Tuning a nanobody against a COQ10 START domain protein

The surface this nanobody covers is a patch of aliphatic and aromatic side chains, contributed by strands, loops and helices and bordered by positively charged residues. It belongs to the coenzyme Q-binding protein COQ10 START domain-containing protein from Cyanidiaceae.

Target sequence: MPVQVNTSIEILAPASVIWDILCDFERYPEWNALFSNIRGELALGATLTVELDSGWRGRRFRSKLTQLRTGNELTWERKLVFGWVFRGRHSFRIEPTTNGCLFTHTASFSGITADVFPSGRFRKRLLRDFEAFNHGLKSRAEQMARTDVPSPPAAE

Starting nanobody: QVQLQESGGGLVQAGGSLRLSCAGSGRLSDIAAAAWFRQAPGKEREFVSSIIIFIETTVYRDSVKGRFTIARDNAANAVYLQMNSLKPEDTAVYYCAASINGDELKYWGQGTQVTVSS

Backbone model:
């Protein structure tokens, strides 16, 4: 069975503001502590080099960008040893709501490691780090949205 | 760059034990996973065991589960394969391999011979 961590947070900001923050890899250190560096072309199929906070073992890794839908989803995947041994999938999703957006931040792990995955400590740490990331994103997006005055929608 | 070197192979009687070691020349601080493979003469190389560092998880081929143990020594920056209750069908050249920076296996050792006599 796959092992999953699934978090979400409501962000009172337009999807475009959230998306711009997520895609601006160079400014990640200004608002989050989980991803200390991300490099690579933001293009479907491109390889990203991702660095995690120093508290993580195996902190630097390469992943393939497998979903890129502007304003909606950014997903990358990595394989270790072989994909049937270990596959990791990490996703950012943005869905509009009445007052803003629901941001969903997930990771899933599959392969034969999923049958023996020691889920307790790893999941607790990942959940904690994801929630901190989500709060940092919320704070930055809402701060930027307070200085952004969108045009009224055109009458239809 | 990382170069991997296996040691600890040899000849052992069935039912005996061996401990293989895989040490790297250079920095292994970014290792994401390590694995052991083996290849008997005339057969394809097959997976034996792996350790995935960031999820703290070990996996084993079914035929060695309960007999073999993979572990990492953080202080020595090395990976071990403890092989107990050895059988003649475990006879093979054993290779250490590593994934660094999150790629699939990129670095391989030269191999160490394990021979189990009946």
């Amino acid at each position: 069975m796959p092992v999953q961590v699934n978090t979400s947070i409501e962000i009172l900001a337009p999807a475009s503001v959230i998306w711009d923050i997520l895609c601006d890899f160079e400014r990640y250190p200004e608002w989050n502590a989980l991803f200390s560096n991300i490099r690579g072309e933001l293009a479907l199929g491109a390889t990203l080099t991702v660095e995690l906070d120093s508290g993580w073992r195996g902190r630097r890794f390469r992943s393939k960008l497998t979903q890129l839908r502007t304003g909606n989803e950014l997903t990358w995947e990595r394989k270790l040893v072989f994909g049937w041994v270990f596959r990791g999938r990490h996703s950012f999703r943005i869905e509009p709501t009445t007052n803003g957006c629901l941001f969903t931040h997930t990771a899933s792990f599959s392969g034969i490691t999923a049958d023996v995955f020691p889920s307790g400590r790893f999941r607790k740490r990942l959940l904690r780090d994801f929630e901190a990331f989500n709060h940092g994103l919320k704070s930055r997006a809402e701060q930027m949205a307070r200085t952004d005055v969108p045009s009224p929608p055109a009458a239809e | 760059q990382v170069q991997l070197q296996e040691s600890g192979g040899g000849l052992v009687q069935a039912g005996g034990s061996l401990r293989l070691s895989c040490a790297g020349s250079g920095r292994l601080s970014d290792i994401a996973a390590a694995a052991w493979f083996r290849q008997a003469p005339g057969k394809e190389r097959e997976f034996v065991s792996s350790i995935i560092i960031f999820i703290e998880t070990t996996v084993y081929r079914d035929s060695v589960k309960g007999r073999f143990t993979i572990a990492r020594d953080n202080a020595a920056n090395a990976v071990y394969l403890q092989m107990n209750s050895l059988k003649p069908e475990d006879t093979a050249v054993y290779y250490c391999a590593a994934s660094i920076n999150g790629d699939e296996l990129k670095y391989w050792g030269q191999g160490t011979q394990v021979t189990v006599s009946s």

Numbering runs sequentially along each chain, without an antibody scheme. All structures and outcomes here come from computation, not from laboratory measurement.

At the start, the binder's CDR2 lays I52, F54 and I55 against target F86, while framework F37 and F47 cover target F82 and W84. The binder's D30, D103 and E104 pair with target R60, R62 and K79, respectively. Each variant is made from and compared with the parent, the best design so far. Replacements are always in the binder, and target residues are labelled as such.

1. With S50→W and D103→S, the variant ranks lower than the parent. S50 in CDR2 only grazes target V81 and V85, while D103 in CDR3 forms a salt bridge with target R62. Tryptophan may be too bulky, and serine gives up the charge, but the variant has no reliable pose against which to check either idea.

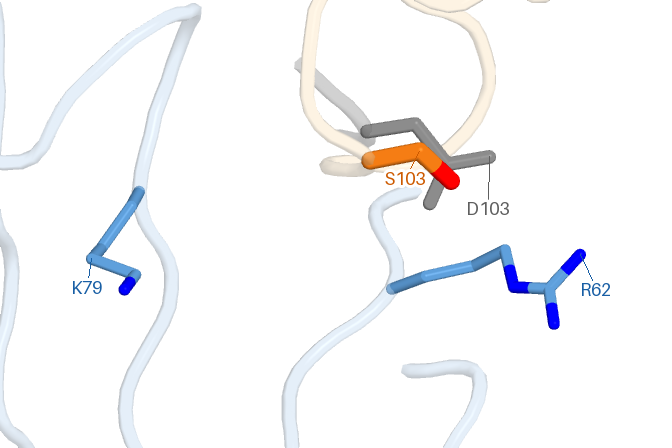
D103→S beside target R62 and K79, with the old side chain gray, the new one orange and target residues blue. In every panel, a dashed line is a polar contact in that particular model; the text counts only contacts that most of the models share.

2. D30→Q and N101→D leave the ranking about unchanged, so the parent stays. In CDR1, Q30 loses the salt bridge to target R60. In CDR3, D101 keeps the hydrogen bond to target R62, which joins the two backbones and needs no particular side chain. Elsewhere, T57 leaves target P118, and E56 gains a salt bridge with target R57 that may offset the losses.

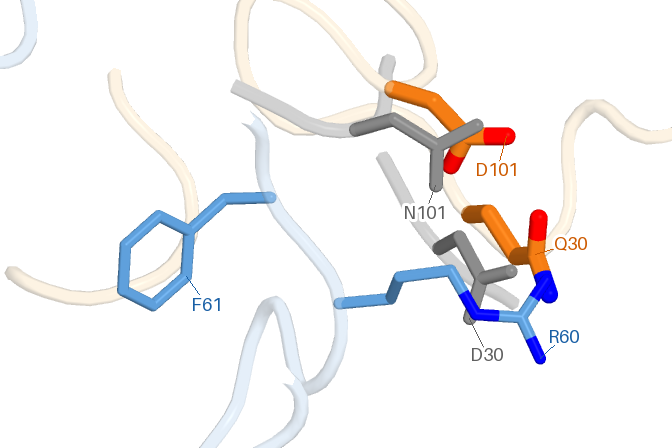
N101→D and D30→Q with target R60 and F61.

3. The variant carrying I55→Y and E104→F is expected to be a much weaker binder. In the parent, I55 nestles among target F86, F117 and F122, and E104 pairs with target K79. Tyrosine could crowd that aromatic cluster, and phenylalanine cannot form a salt bridge, though where either ring ends up is uncertain.

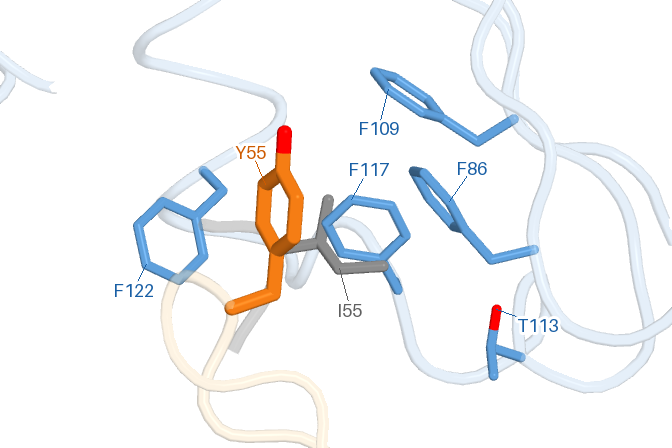
I55→Y among target F86, F109, F117 and F122.

4. D30→S with D103→P underperforms badly in silico. The pair removes the acids facing target R60 and R62, and no trustworthy pose emerges. Since variant 2 tolerates losing the D30 salt bridge, suspicion leans toward the proline, which also restricts the CDR3 backbone, or toward the combined loss of charge.

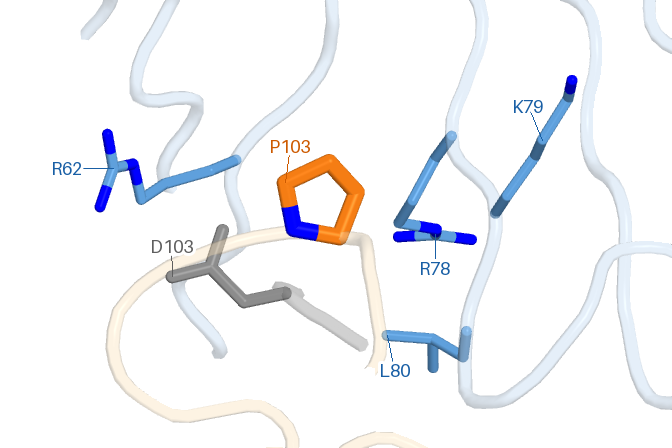
D103→P near target R62, R78, K79 and L80.

5. Combining I53→E and L105→M gives roughly the parent's rank, and neither is kept. In CDR2, E53 turns a glancing contact with target R57 into packing and a salt bridge. In CDR3, M105 rests on target V81 as leucine does. I55 gains contact with target T113, but packing on target L80 and P118 is reduced, and K106 approaches the like-charged target R62. Gains and costs plausibly cancel.

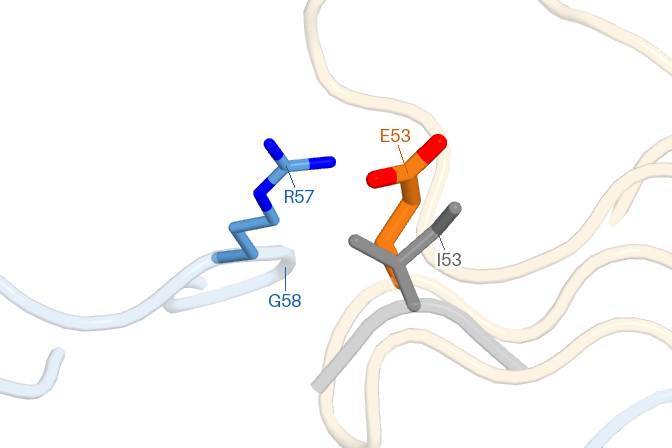
I53→E beside target R57 and G58.

6. A weaker binder is predicted for D30→T and L105→F. Threonine cannot reproduce the salt bridge with target R60, and a rigid ring may fit target V81 less easily than leucine or the flexible methionine of variant 5. The modelled complex is too uncertain to show which matters.

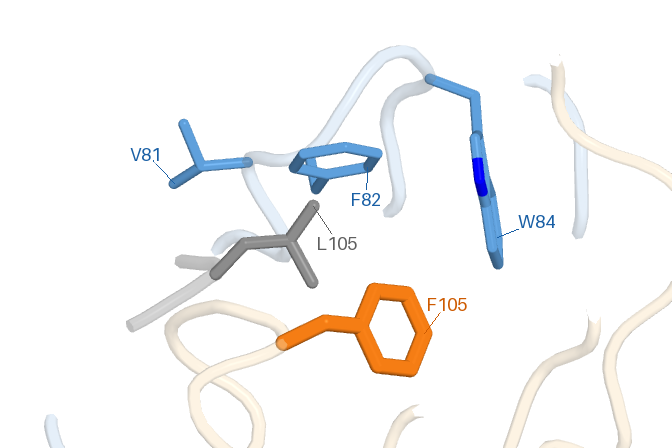
L105→F with target V81, F82 and W84.

7. E56→N together with D103→R ranks far lower. E56 in CDR2 only brushes target P118 and R121, whereas D103 pairs with target R62. The new contacts cannot be assigned, but removing both acids and adding an arginine probably suits this positively charged border poorly.

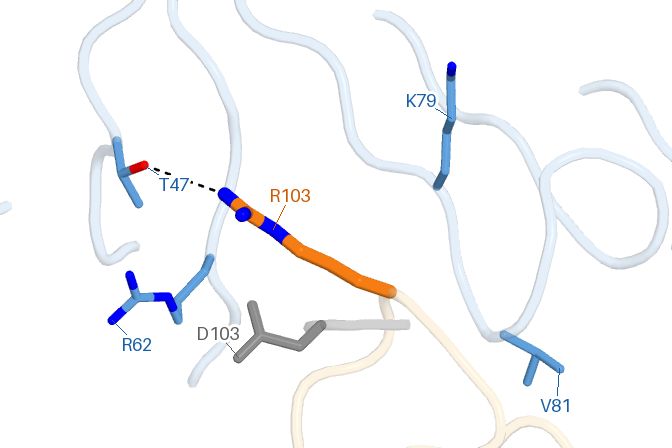
D103→R near target T47, R62, K79 and V81.

8. The T57→S and N101→D variant underperforms in silico and has no dependable pose. T57 in CDR2 lies against target T113, V116 and P118, while N101 bonds through its backbone to target R62. Because N101→D is tolerated in variant 2, the loss of threonine's methyl group is the likelier cause, although it is not tested alone.

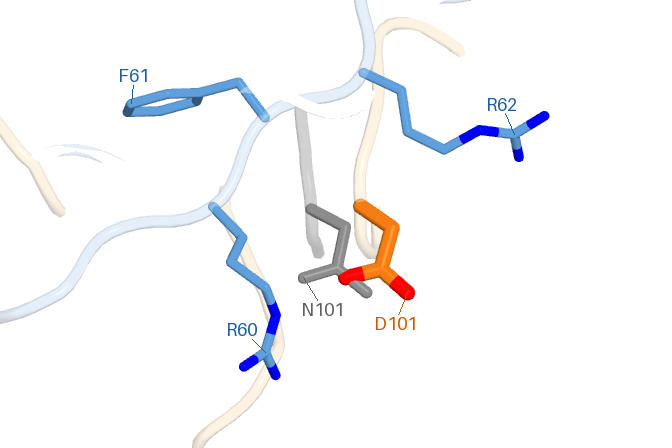
N101→D alongside target R60, F61 and R62.

9. Introducing A33→M and G102→Q lowers the rank. A33 in CDR1 sits against target L80, and G102 in CDR3 skims the target strands carrying R60 to R62 and R78 to L80. Long side chains may be hard to accommodate here, but the prediction does not settle where they would go.

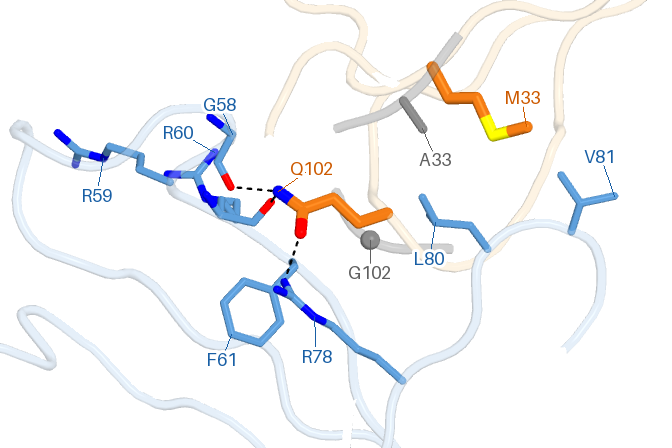
G102→Q and A33→M with target R60, F61, R78 and L80.

10. F54→Y plus T57→L is expected to weaken binding. F54 is surrounded by target R78, L80, F86, F109 and F122, a mostly nonpolar setting where an added hydroxyl may lack a partner. Leucine also needs more room than threonine beside target T113 and V116. Without a credible pose, both explanations remain inferences.

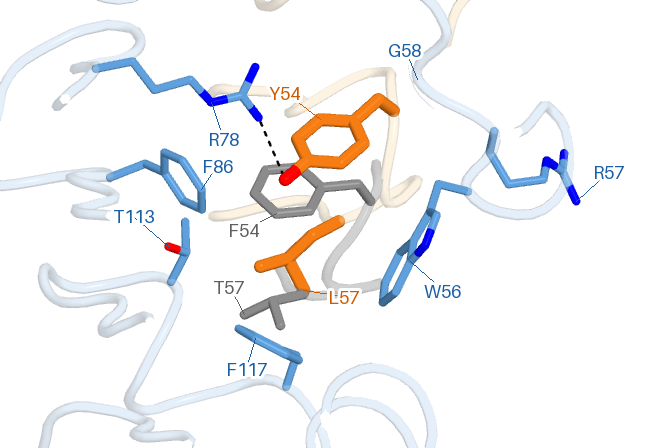
F54→Y and T57→L with target R78, F86, T113 and F117.

11. With A33→Y and E104→H, the design ranks far below the parent and cannot be placed reliably. A large ring replaces the methyl group touching target L80, and a mostly neutral histidine replaces the acid paired with target K79. Crowding, lost charge attraction or both could be responsible.

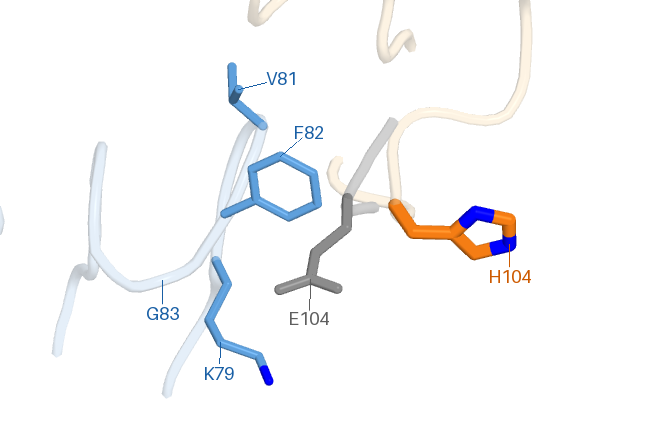
E104→H near target K79, V81 and F82, with the variant laid onto the parent's pose.

12. S50→N and L105→Y underperform by a wide margin in silico. Both positions face target V81, which S50 just reaches and L105 leans on. The resulting geometry is unclear. As in variant 6, an aromatic residue at 105 accompanies a drop, which hints at a shape mismatch without clearing the asparagine.

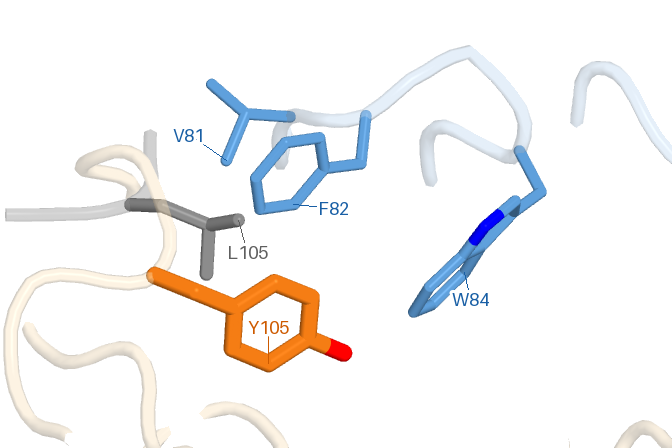
L105→Y beside target V81, F82 and W84.

13. Pairing G102→A with E104→Q yields a weaker predicted binder. Alanine limits backbone freedom where G102 passes lightly over the target strands. Glutamine keeps the size of E104 but lacks the charge that attracts target K79. No firm pose is available to help separate these effects.

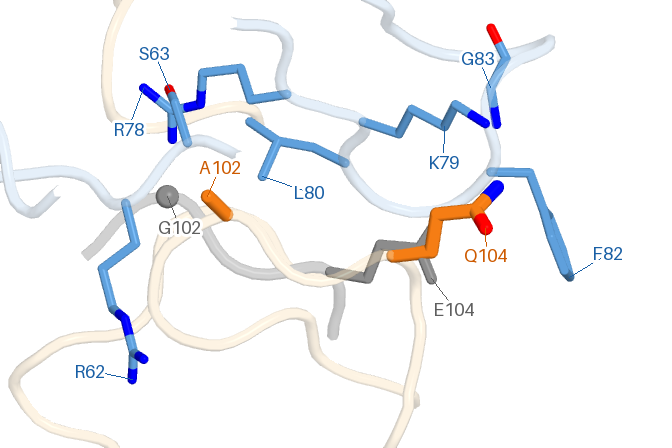
G102→A and E104→Q near target R62, R78, K79 and L80.

14. The variant with T57→A and S99→V ranks lower. Alanine offers less surface to target T113, V116 and P118, echoing the shortening in variant 8. S99 in CDR3 hydrogen-bonds to the backbone of target V81, and valine has no hydroxyl to offer. Either loss could matter, though the variant's own contacts are unresolved.

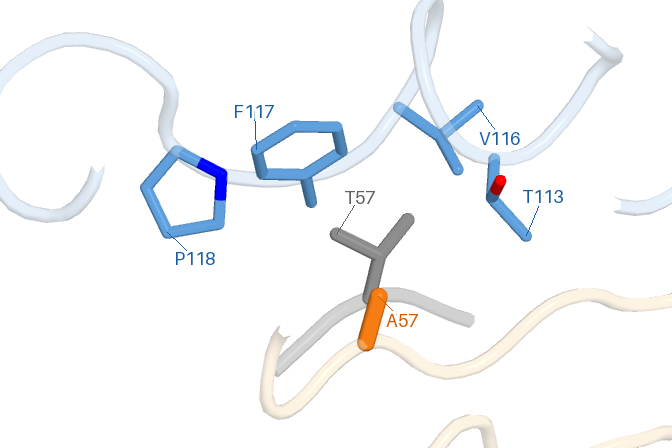
T57→A with target T113, V116, F117 and P118.

15. A33→G with G102→V greatly outperforms the parent in silico and takes its place. G33 gives up packing on target L80 and only grazes target V81, while V102 makes a backbone hydrogen bond to target R62 where glycine has only light contacts. The whole pose shifts: F37 gains target W84, F47 reaches target I112, and S50 hydrogen-bonds to target T113. Meanwhile F54 leaves target R78, T57 leaves target P118, and D103 loses its salt bridge with target R62, so that pairing is dispensable in this pose. The benefit plausibly comes from reseating the framework on the hydrophobic patch, and neither replacement can be credited alone. Variants 9 and 13 might suggest that position 102 must stay glycine, which shows the risk of drawing rules from paired changes.

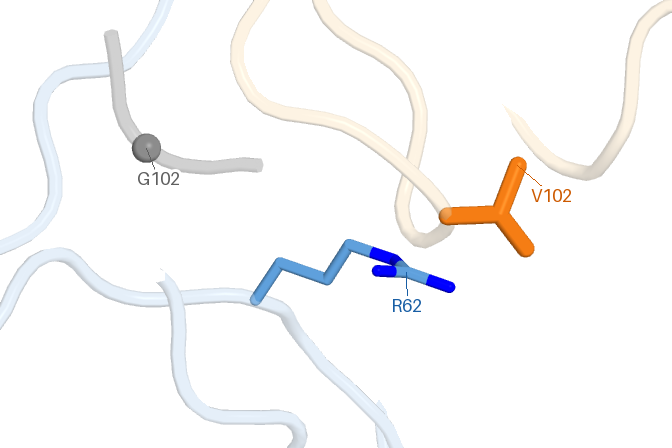
G102→V beside target R62, with the earlier binder laid onto the variant's pose.

16. Adding A32→L and N101→Q to this parent is expected to make a far weaker binder. L32 in CDR1 still lies on target L80, but Q101 loses the backbone hydrogen bond to target R62 and keeps only faint contact with target R60 and R62. The bond from S50 to target T113 also disappears, as does V59 packing on target V116. The larger side chains may disturb the new seating, and neither is kept.

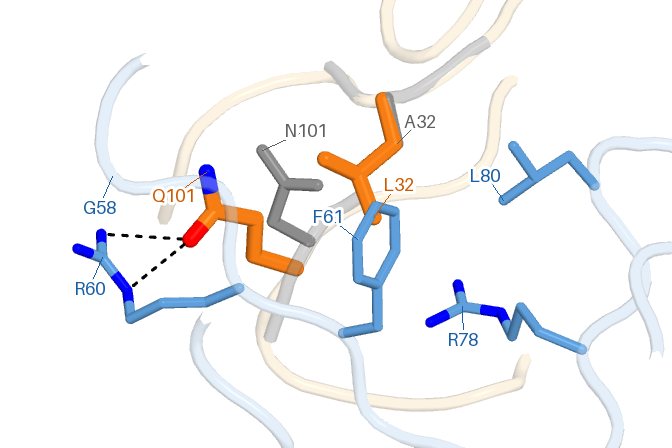
N101→Q and A32→L with target R60, F61, R78 and L80.

17. I100→T and E104→D, both in CDR3, rank higher and are carried forward. In the shifted parent, I100 makes a backbone hydrogen bond to target R78, and E104 touches target T47 while forming a salt bridge and a hydrogen bond with target K64. Afterwards, T100 has no persistent contact, the shorter D104 hydrogen-bonds to target T47, and N101 gains a hydrogen bond to target R78. Backbone bonds from V102 to target R62 and from D103 to target R78 are lost, along with V59 packing on target V116. The loop may sit more comfortably, but the contacts alone do not explain the gain.

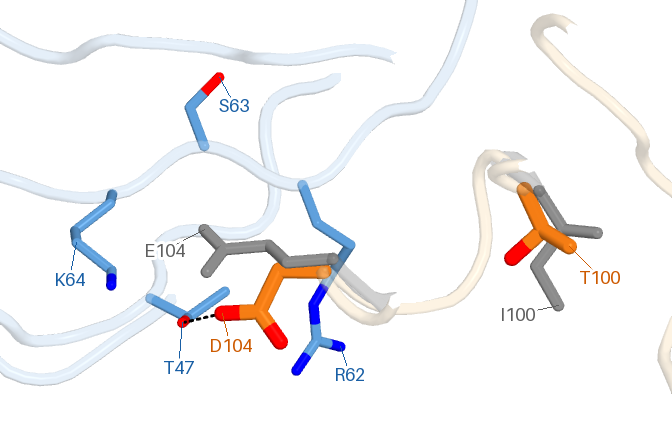
E104→D and I100→T near target T47, R62, S63 and K64.

18. F54→L and K106→A rank far lower, leaving the parent in place. F54 lies against target F86 and F122, whereas L54 contacts target R59 instead. In CDR3, A106 still touches target V81 but loses the hydrogen bond to its backbone and the packing on target F82. Backbone bonds from T100 and V102 return, as does V59 packing on target V116, but apparently they cannot make up for reduced contact with the target's aromatic rings.

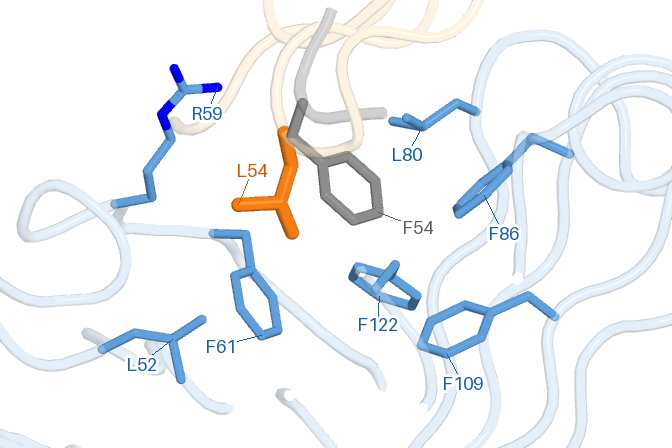
F54→L among target R59, L80, F86 and F122.

The best design overall is variant 17, which carries A33→G, I100→T, G102→V and E104→D. It ranks far higher than the starting nanobody, and its interface is predicted with confidence.

Final sequence: QVQLQESGGGLVQAGGSLRLSCAGSGRLSDIAGAAWFRQAPGKEREFVSSIIIFIETTVYRDSVKGRFTIARDNAANAVYLQMNSLKPEDTAVYYCAASTNVDDLKYWGQGTQVTVSS

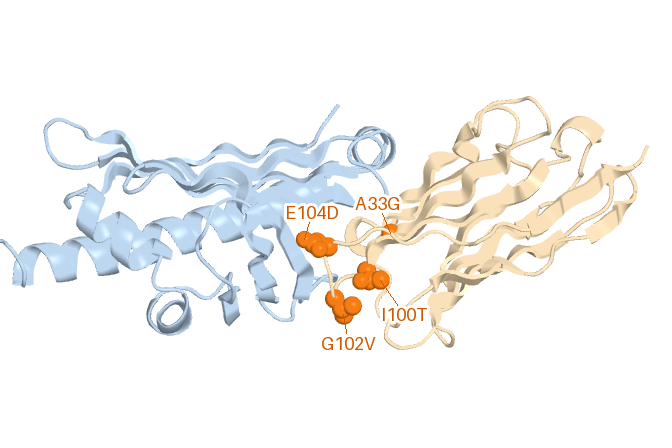
The whole final complex, with the target pale blue, the binder pale orange and side chains that differ from the start as orange spheres.

Against this target, the predictions favor broad hydrophobic coverage. In CDR2, that means an aromatic F54 and aliphatic I52 and I55 around target F86, with the branched T57 and V59 on the helical surface around target T113. Framework aromatics F37, F47 and W108 cover target F82, W84 and I112 between them, and a small A32 rests on target L80.

Around this core, the models favor hydrogen bonds from short polar residues: S50 to target T113, S99 to the backbone of target V81, N101 to target R78 and D104 to target T47. The longer K106 spans target V81 and F82. G33 with V102, and T100 with D104, are supported as pairs.

The predictions disfavor bulky residues at 32, 33 and 50, aromatics at 55, 104 and 105, and replacing F54, T57 or D103, although each warning rests on paired replacements. Acidic residues in CDR3 appear to suit the positive border, but an individual salt bridge seems to count for less than how well the whole binder sits on the hydrophobic patch.